# A nanobody at the helix and tail of a Rap1a domain protein

The surface covered by this nanobody was made up of a helix near the target's C-terminus, the tail running out of that helix, part of a neighbouring helix and a short loop from earlier in the chain. The target was a Rap1a immunity protein domain-containing protein from Pseudoduganella plicata, possibly just one domain of it. Every structure and binding effect described here was predicted by computation, and none was measured.

Target sequence: MTGQRLIHDMKADPRTGHNAVQRERAMGYLDGVMDAGAGTIWCPGRKDIPHELNYEVTDDIALLGPEKLKGNAAQLVLAALAAHYPCKPSRGKQ

Starting nanobody, 123 residues: QVQLQESGGGLVQAGGSLRVSCAASGRTSDILYIAWFRQAPGKEREFLAAMVLGVLTSYGDSVRGRFTISRDYAKNSVDLQLDGLRPEDTAVYYCAASSTVIGAVLSELYDYWGQGTQVTVSS

Predicted complex (target, then binder):
Amino acid sequence: MTGQRLIHDMKADPRTGHNAVQRERAMGYLDGVMDAGAGTIWCPGRKDIPHELNYEVTDDIALLGPEKLKGNAAQLVLAALAAHYPCKPSRGKQ
Amino acid sequence: QVQLQESGGGLVQAGGSLRVSCAASGRTSDILYIAWFRQAPGKEREFLAAMVLGVLTSYGDSVRGRFTISRDYAKNSVDLQLDGLRPEDTAVYYCAASSTVIGAVLSELYDYWGQGTQVTVSS
Repeated sequence: MTGQRLIHDMKADPRTGHNAVQRERAMGYLDGVMDAGAGTIWCPGRKDIPHELNYEVTDDIALLGPEKLKGNAAQLVLAALAAHYPCKPSRGKQ
Repeated sequence: QVQLQESGGGLVQAGGSLRVSCAASGRTSDILYIAWFRQAPGKEREFLAAMVLGVLTSYGDSVRGRFTISRDYAKNSVDLQLDGLRPEDTAVYYCAASSTVIGAVLSELYDYWGQGTQVTVSS
């Protein structure tokens, strides 16, 4: 899905049944993308991935301009996570 | 089709400061990362900092607190401010860009590179 569709679905008013279903699907998409990249693209540095990261990442993506929002949401999500939670360089000794 | 051009390198005394700039041109709308690396002779390229999605910043451990990445909207560039320079900071400083998701610290994953700008810090 696009970044634009992701932020639309995540920000839809959850009090309607249709919007609640779309939001739950977007939450599952985010969870899957985050899990797939954990430990390789981004490093959470703790036991479990906090659910609050879904909202943090959505807020980061919502700041992007329209051209970037046409991009692949999974790439945008992982890029934002890698910026906030970079993995340590495995070869970089002092 | 992205072209990167560094500028702002030079000779500076220890404890001094420099600002290096990376201008990007071509198909820049797909760029996810613009990053700064450096390479001293006989050493591997070292990750310094990245501007991610045009708004987020990430730093290498060795330069945190001394180097600052920022976007200059007037010049449409991604700049690296180098403060508290030491002779061991002497290197060629490279700008790199990627349009795909990568682990930002691995230089071999970046698709586009500038020619580099020399920074020399004398004691």

Residues were numbered sequentially along each chain, with no antibody numbering scheme. Each step made one or two swaps in the baseline, meaning the best design up to that point, and was compared with it. The starting nanobody had no reliable modelled position on the target.

## CDR1 and CDR3

Step 1 combined Ile102Thr and Glu108Gly in CDR3, and computed binding stayed about level. The first swap made a hydrophobic side chain more polar, and the second removed a negative charge. The nanobody could not be placed with confidence before or after, so there were no contacts to interpret. The starting sequence remained the baseline.

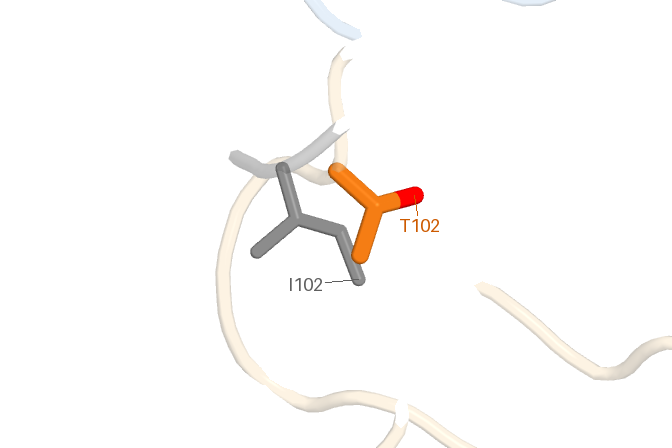
Ile102Thr, with no target residue near enough to draw; the close-ups show old side chains in gray, new ones in orange and target residues in blue. Only one of the repeated predictions is pictured each time, with dashes for its possible hydrogen bonds; the text counts only contacts that most of the models share.

Step 2 paired Tyr33Phe in CDR1 with Val105Leu in CDR3 and gave a predicted gain. The nanobody now had a credible placement, with Phe33 against the target's helix residues Ala79 and Ala82, and Leu105 against Pro86 in the target's tail. Dropping the tyrosine hydroxyl may have suited alanines, whose methyl groups offer no hydrogen bond, while the longer leucine may have reached the proline more easily. Their separate effects were unknown, and both swaps entered the baseline.

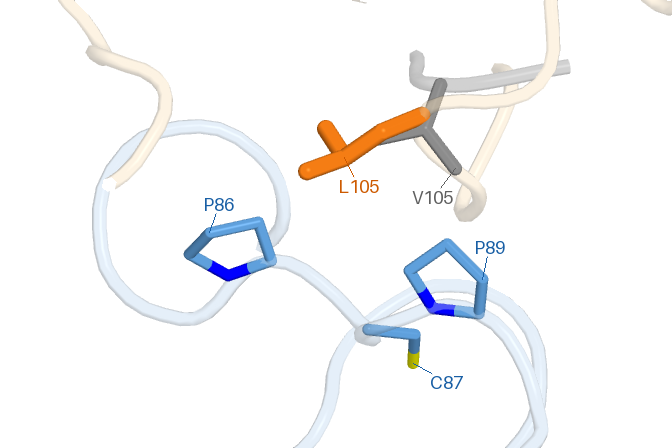
Val105Leu beside target residues Pro86, Cys87 and Pro89.

## CDR2 and the target helices

In step 3, Leu56Pro in CDR2 sent computed binding sharply down. Leu56 had lain against the target's Asp60, Ala80, Ala83 and His84, spanning both helices, and with proline the complex became uncertain. Proline has a shorter reach, lacks a backbone NH and restricts the chain, so it could have both emptied this spot and distorted the loop. Leucine was retained.

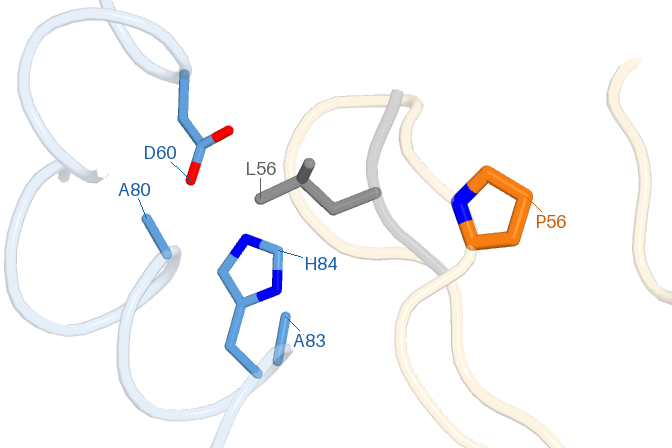
Leu56Pro laid onto the earlier design's pose, with target residues Asp60, Ala80, Ala83 and His84.

Step 4 tried Leu53Glu, also in CDR2, for a large predicted loss. Leu53 had nestled among the target's Leu64, Ala79 and Ala80, whereas the glutamate variant had no dependable pose. A carboxylate among those nonpolar groups would probably have to shed water with little in return, even with the target's Lys68 nearby. The swap was discarded.

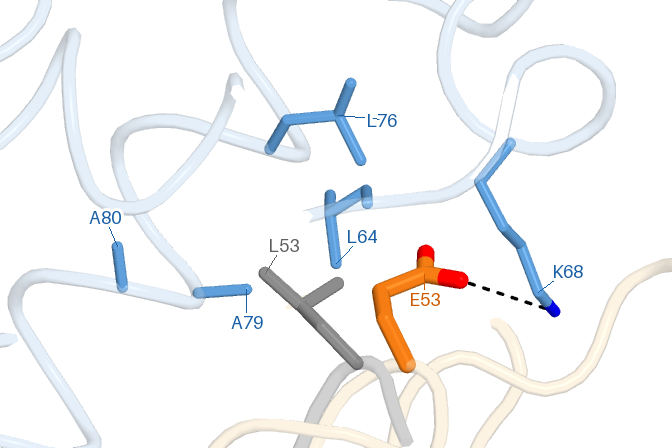
Leu53Glu among target residues Leu64, Lys68, Leu76, Ala79 and Ala80.

## CDR3 and CDR2 along the helix and tail

Step 5 made Ile102Leu and Leu105Val in CDR3, with no appreciable change in computed binding. Ile102 had only grazed the target's Ile41 and Ala82, and Leu102 made no consistent contact. Val105 rested on the target's Pro89, where leucine had rested on Pro86, suggesting that the tail could accommodate either aliphatic side chain. Since valine was the original residue, this also hinted that Phe33 had mattered more in step 2, though the accompanying swap prevented a clean test. The baseline stood.

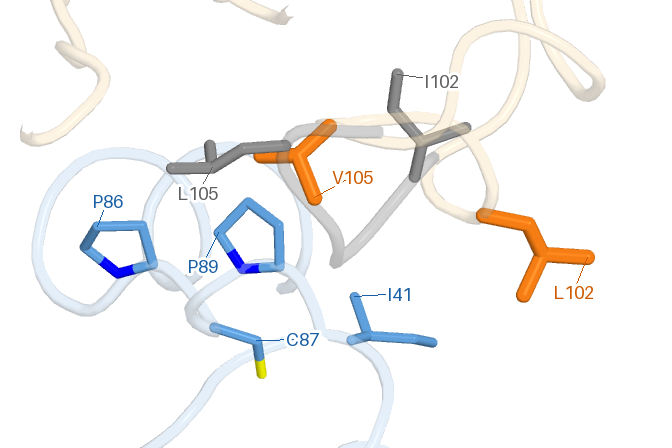
Leu105Val and Ile102Leu, with target residues Ile41, Pro86, Cys87 and Pro89.

With Val52Leu in CDR2, step 6 produced a steep fall in computed binding. Val52 had sat on the target's Ala79 and Ala83, one helical turn apart, and the leucine variant could not be positioned reliably. Both side chains are hydrophobic, so shape was the likelier cause. Alanines let a partner come very close to a helix, and a longer side chain may have propped the loop away from it. Valine stayed.

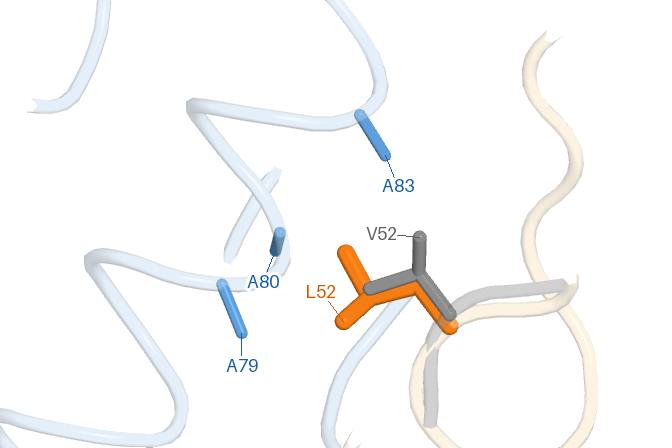
Val52Leu facing target residues Ala79, Ala80 and Ala83.

Step 7 introduced Val101Leu in CDR3, and computed binding went down. Val101 had fitted between Ile41 in the target's loop and Gln75, Leu78 and Ala79 in its helix. With leucine, confidence in the pose was lost. The compact valine, which branches close to the backbone, probably matched that space better than a residue branching one carbon further out. This swap was also set aside.

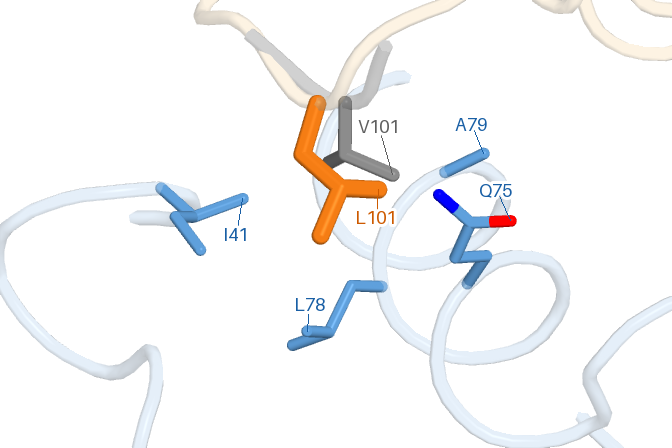
Val101Leu with target residues Ile41, Gln75, Leu78 and Ala79.

Step 8, Gly103Pro in CDR3, brought a large predicted gain. Glycine had made only glancing contact with the target's Thr40, Ile41 and Cys87, while the proline ring settled against Ile41. Over in CDR2, the nanobody's Ser58 also acquired a hydrogen bond to the backbone of the target's Ala83. Proline supplied nonpolar surface and may have stiffened CDR3 in a useful shape, which could explain an effect reaching beyond the swapped residue. Pro103 was carried forward.

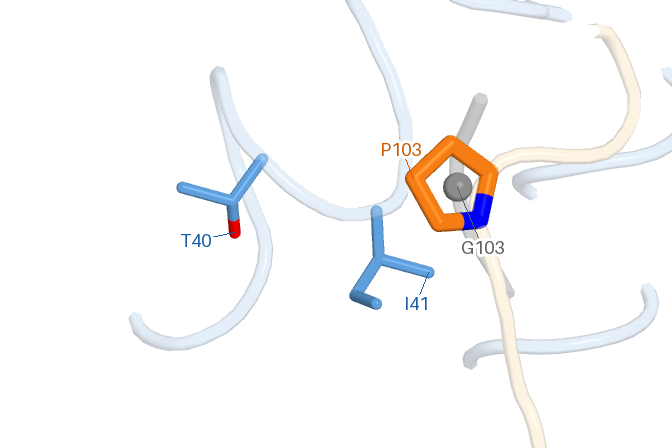
Gly103Pro next to target residues Thr40 and Ile41.

## The nanobody loops around the tail and helices

Step 9 joined Ser58Leu in CDR2 to Leu106Ile in CDR3, and computed binding went up. Ser58 had touched the target's Ala83 and hydrogen-bonded to its backbone, and Leu58 exchanged those contacts for packing on Pro86. Ile106 reached the target's Pro89, where Leu106 had found no stable partner. The nanobody's Leu56 also regained contact with the target's His84. Nonpolar packing on the tail prolines seemed to outweigh the lost hydrogen bond, although neither swap could be credited alone. Both joined the baseline.

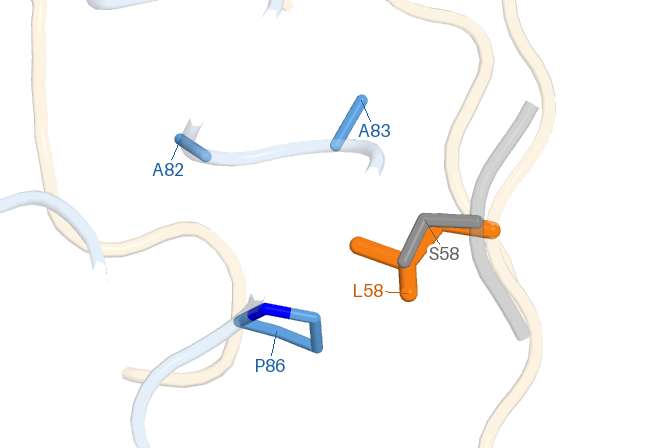
Ser58Leu with target residues Ala82, Ala83 and Pro86.

Step 10 placed Val55Arg and Leu58Tyr in CDR2, and the predicted loss was large. Val55 had merely brushed the target's Leu64, while Arg55 formed a salt bridge with its Asp60 and leaned on its Leu63. Tyr58 still met the target's Pro86, but the nanobody's Leu105 no longer did. The bulkier ring may have crowded Leu105 off the proline, or the arginine may have shifted the loop. In either case, a new salt bridge was not enough to offset the cost, and neither swap was kept.

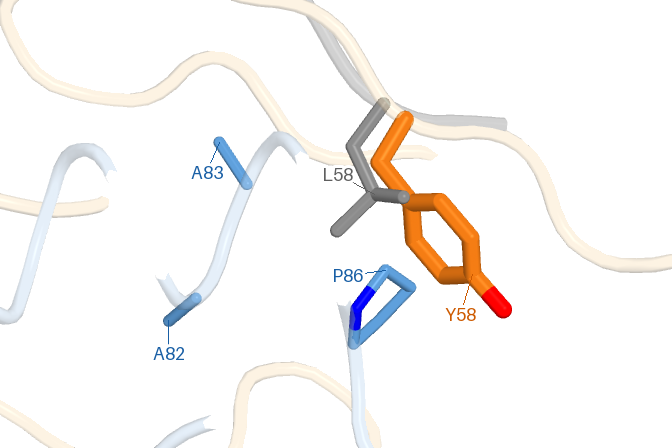
Leu58Tyr near target residues Ala82, Ala83 and Pro86.

In step 11, Leu105Gln and Leu106 in place of isoleucine (Ile106Leu) together lowered computed binding a great deal. In the baseline, Leu105 of CDR3 lay along the target's Pro86, Lys88 and Pro89. Glutamine replaced that packing with a hydrogen bond to the backbone of the target's Cys87, and Leu106 lost the hold that isoleucine had on Pro89. The polar bond was probably poor compensation for uncovering the tail's nonpolar surface. The baseline was left unchanged.

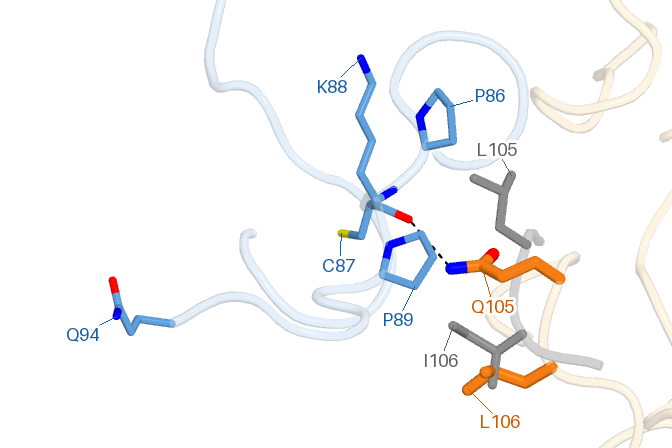
Leu105Gln and Ile106Leu along target residues Pro86, Cys87, Lys88, Pro89 and Gln94.

Step 12 tested Phe33Ile in CDR1, which caused a major predicted loss. Phe33 had covered the target's Ala79 and Ala82, but isoleucine kept no lasting contact, and the nanobody's Leu56 slipped off the target's His84. Hydrophobicity alone was apparently insufficient. The reach and flat face of the ring probably filled the gap above the alanines and helped seat neighbouring CDR2. Phenylalanine remained.

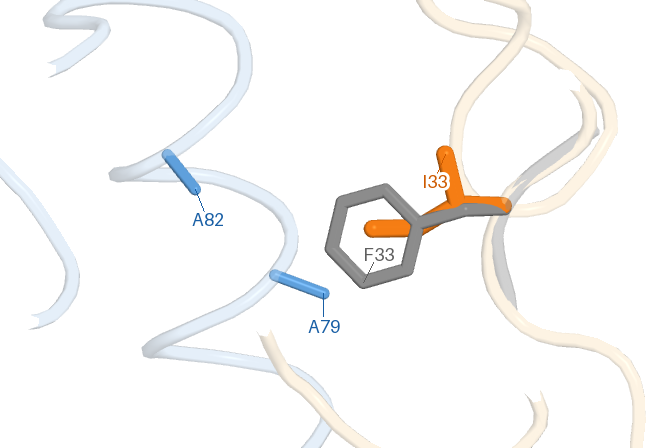
Phe33Ile opposite target residues Ala79 and Ala82.

Step 13 coupled Leu53Lys in CDR2 with Ala104Phe in CDR3, and computed binding dropped heavily. Leu53 had been seated on the target's Leu64, Ala79 and Ala80, and Ala104 had just skimmed its Ala82. The variant had no trustworthy placement. Taken with step 4, this suggested that position 53 tolerated neither sign of charge, but the large ring at 104 could also have been responsible. Both swaps were dropped.

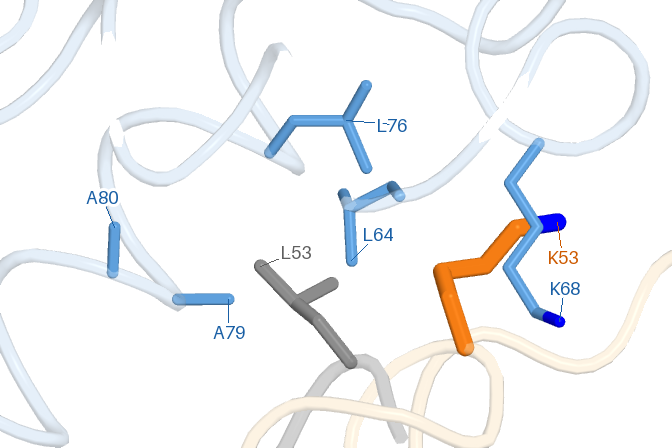
Leu53Lys with target residues Leu64, Lys68, Leu76, Ala79 and Ala80.

Step 14, Ala104Val in CDR3, left computed binding essentially where it was. Like alanine, valine only grazed the target's Ala82, and it added a light touch on Pro86. Meanwhile the nanobody's Phe33 lost its packing on Ala82. The position seemed to have room for a little more bulk without profiting from it, so the baseline kept alanine.

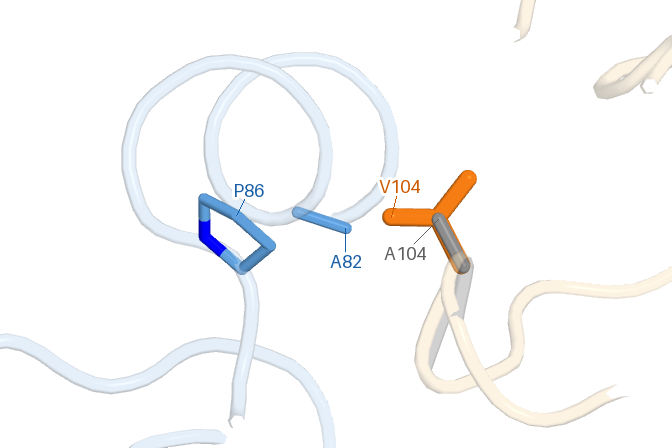
Ala104Val beside target residues Ala82 and Pro86.

Step 15 made Pro103Ser and Leu105Gly in CDR3, leading to a large predicted loss. In this baseline Pro103 only lightly touched the target's Thr40 and Ile41, while Leu105 lay on its Pro86, Lys88 and Pro89. Neither replacement held a consistent contact, and a salt bridge between the nanobody's framework Asp61 and the target's Lys88 disappeared. The pair removed nonpolar surface and probably loosened the loop, though the two costs could not be separated. Neither was adopted.

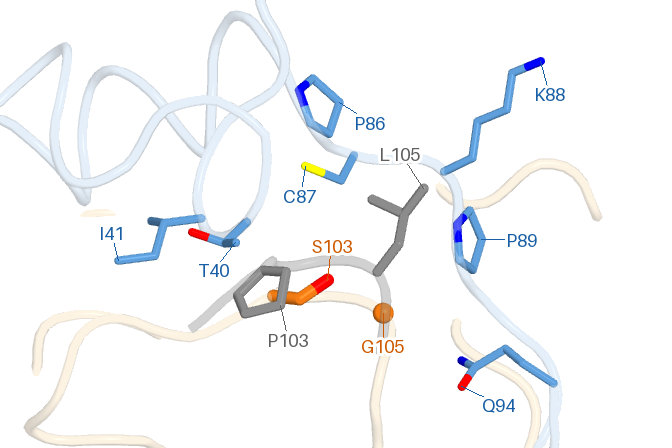
Leu105Gly and Pro103Ser, with target residues Thr40, Ile41, Pro86, Cys87, Lys88, Pro89 and Gln94.

Step 16 combined Ser29Pro in CDR1 with Leu58Tyr in CDR2, and computed binding fell a long way. Ser29 had been in faint contact with the target's Lys68, and Pro29 made a hydrogen bond to it through the backbone. Tyr58 rested on the target's Pro86, as leucine had, so the contacts did not explain the loss. Tyrosine was shared with step 10, which made it a suspect, but it was never tested alone. The baseline was retained.

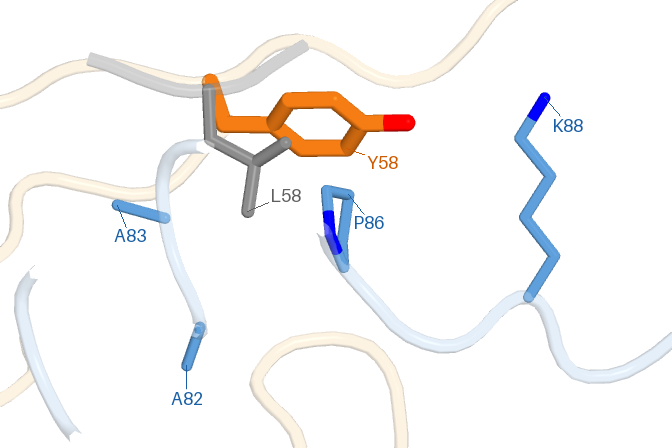
Leu58Tyr with target residues Ala82, Ala83, Pro86 and Lys88.

## The whole interface

The best design was the one from step 9, carrying Tyr33Phe, Ser58Leu, Gly103Pro, Val105Leu and Leu106Ile. Its computed binding was far above that of the start, and its interface was predicted with confidence.

Final nanobody: QVQLQESGGGLVQAGGSLRVSCAASGRTSDILFIAWFRQAPGKEREFLAAMVLGVLTLYGDSVRGRFTISRDYAKNSVDLQLDGLRPEDTAVYYCAASSTVIPALISELYDYWGQGTQVTVSS

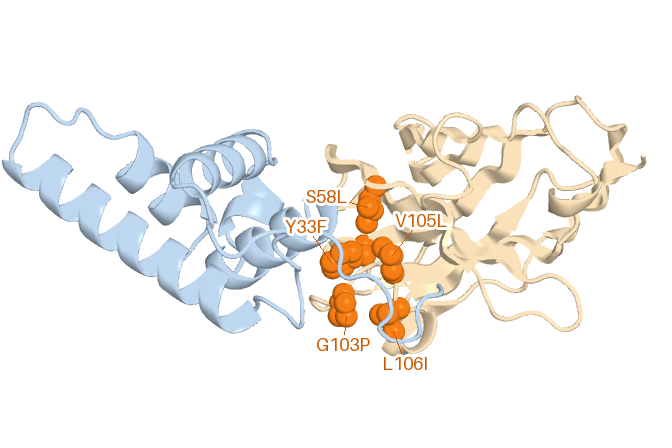
The final complex, with the target in pale blue, the nanobody in pale orange and the side chains that differ from the start as orange spheres.

The predictions favored a closely fitted nonpolar surface over the target's helix at Ala79, Ala80, Ala82 and Ala83. On the nanobody this meant a phenyl ring at 33, compact valines at 52 and 101, and leucines at 53 and 56 extending toward the neighbouring helix. Proline was favored at 103, beside the target's Ile41, where its rigidity may have mattered as much as its contact.

The target's tail, at Pro86 and Pro89, was best served by the aliphatic Leu58, Leu105 and Ile106, with valine apparently tolerated at 105 in an earlier baseline. Around this core, the backbone of the nanobody's Ile31 hydrogen-bonded to the target's Lys68, and framework residues Asp61 and Glu46 met the target's Lys88 and Gln94, though none of these three nanobody positions was varied. The swaps at 102 and 104 offered no predicted gain.

The predictions argued against charge at 53, proline at 56, isoleucine at 33 and lengthening either core valine to leucine. With less certainty, because the swaps came in pairs, they also disfavored tyrosine at 58 and glutamine or glycine at 105. Overall they favored side chains of the right size and shape on the target's alanines and prolines, and an added hydrogen bond or salt bridge did not make up for losing that fit.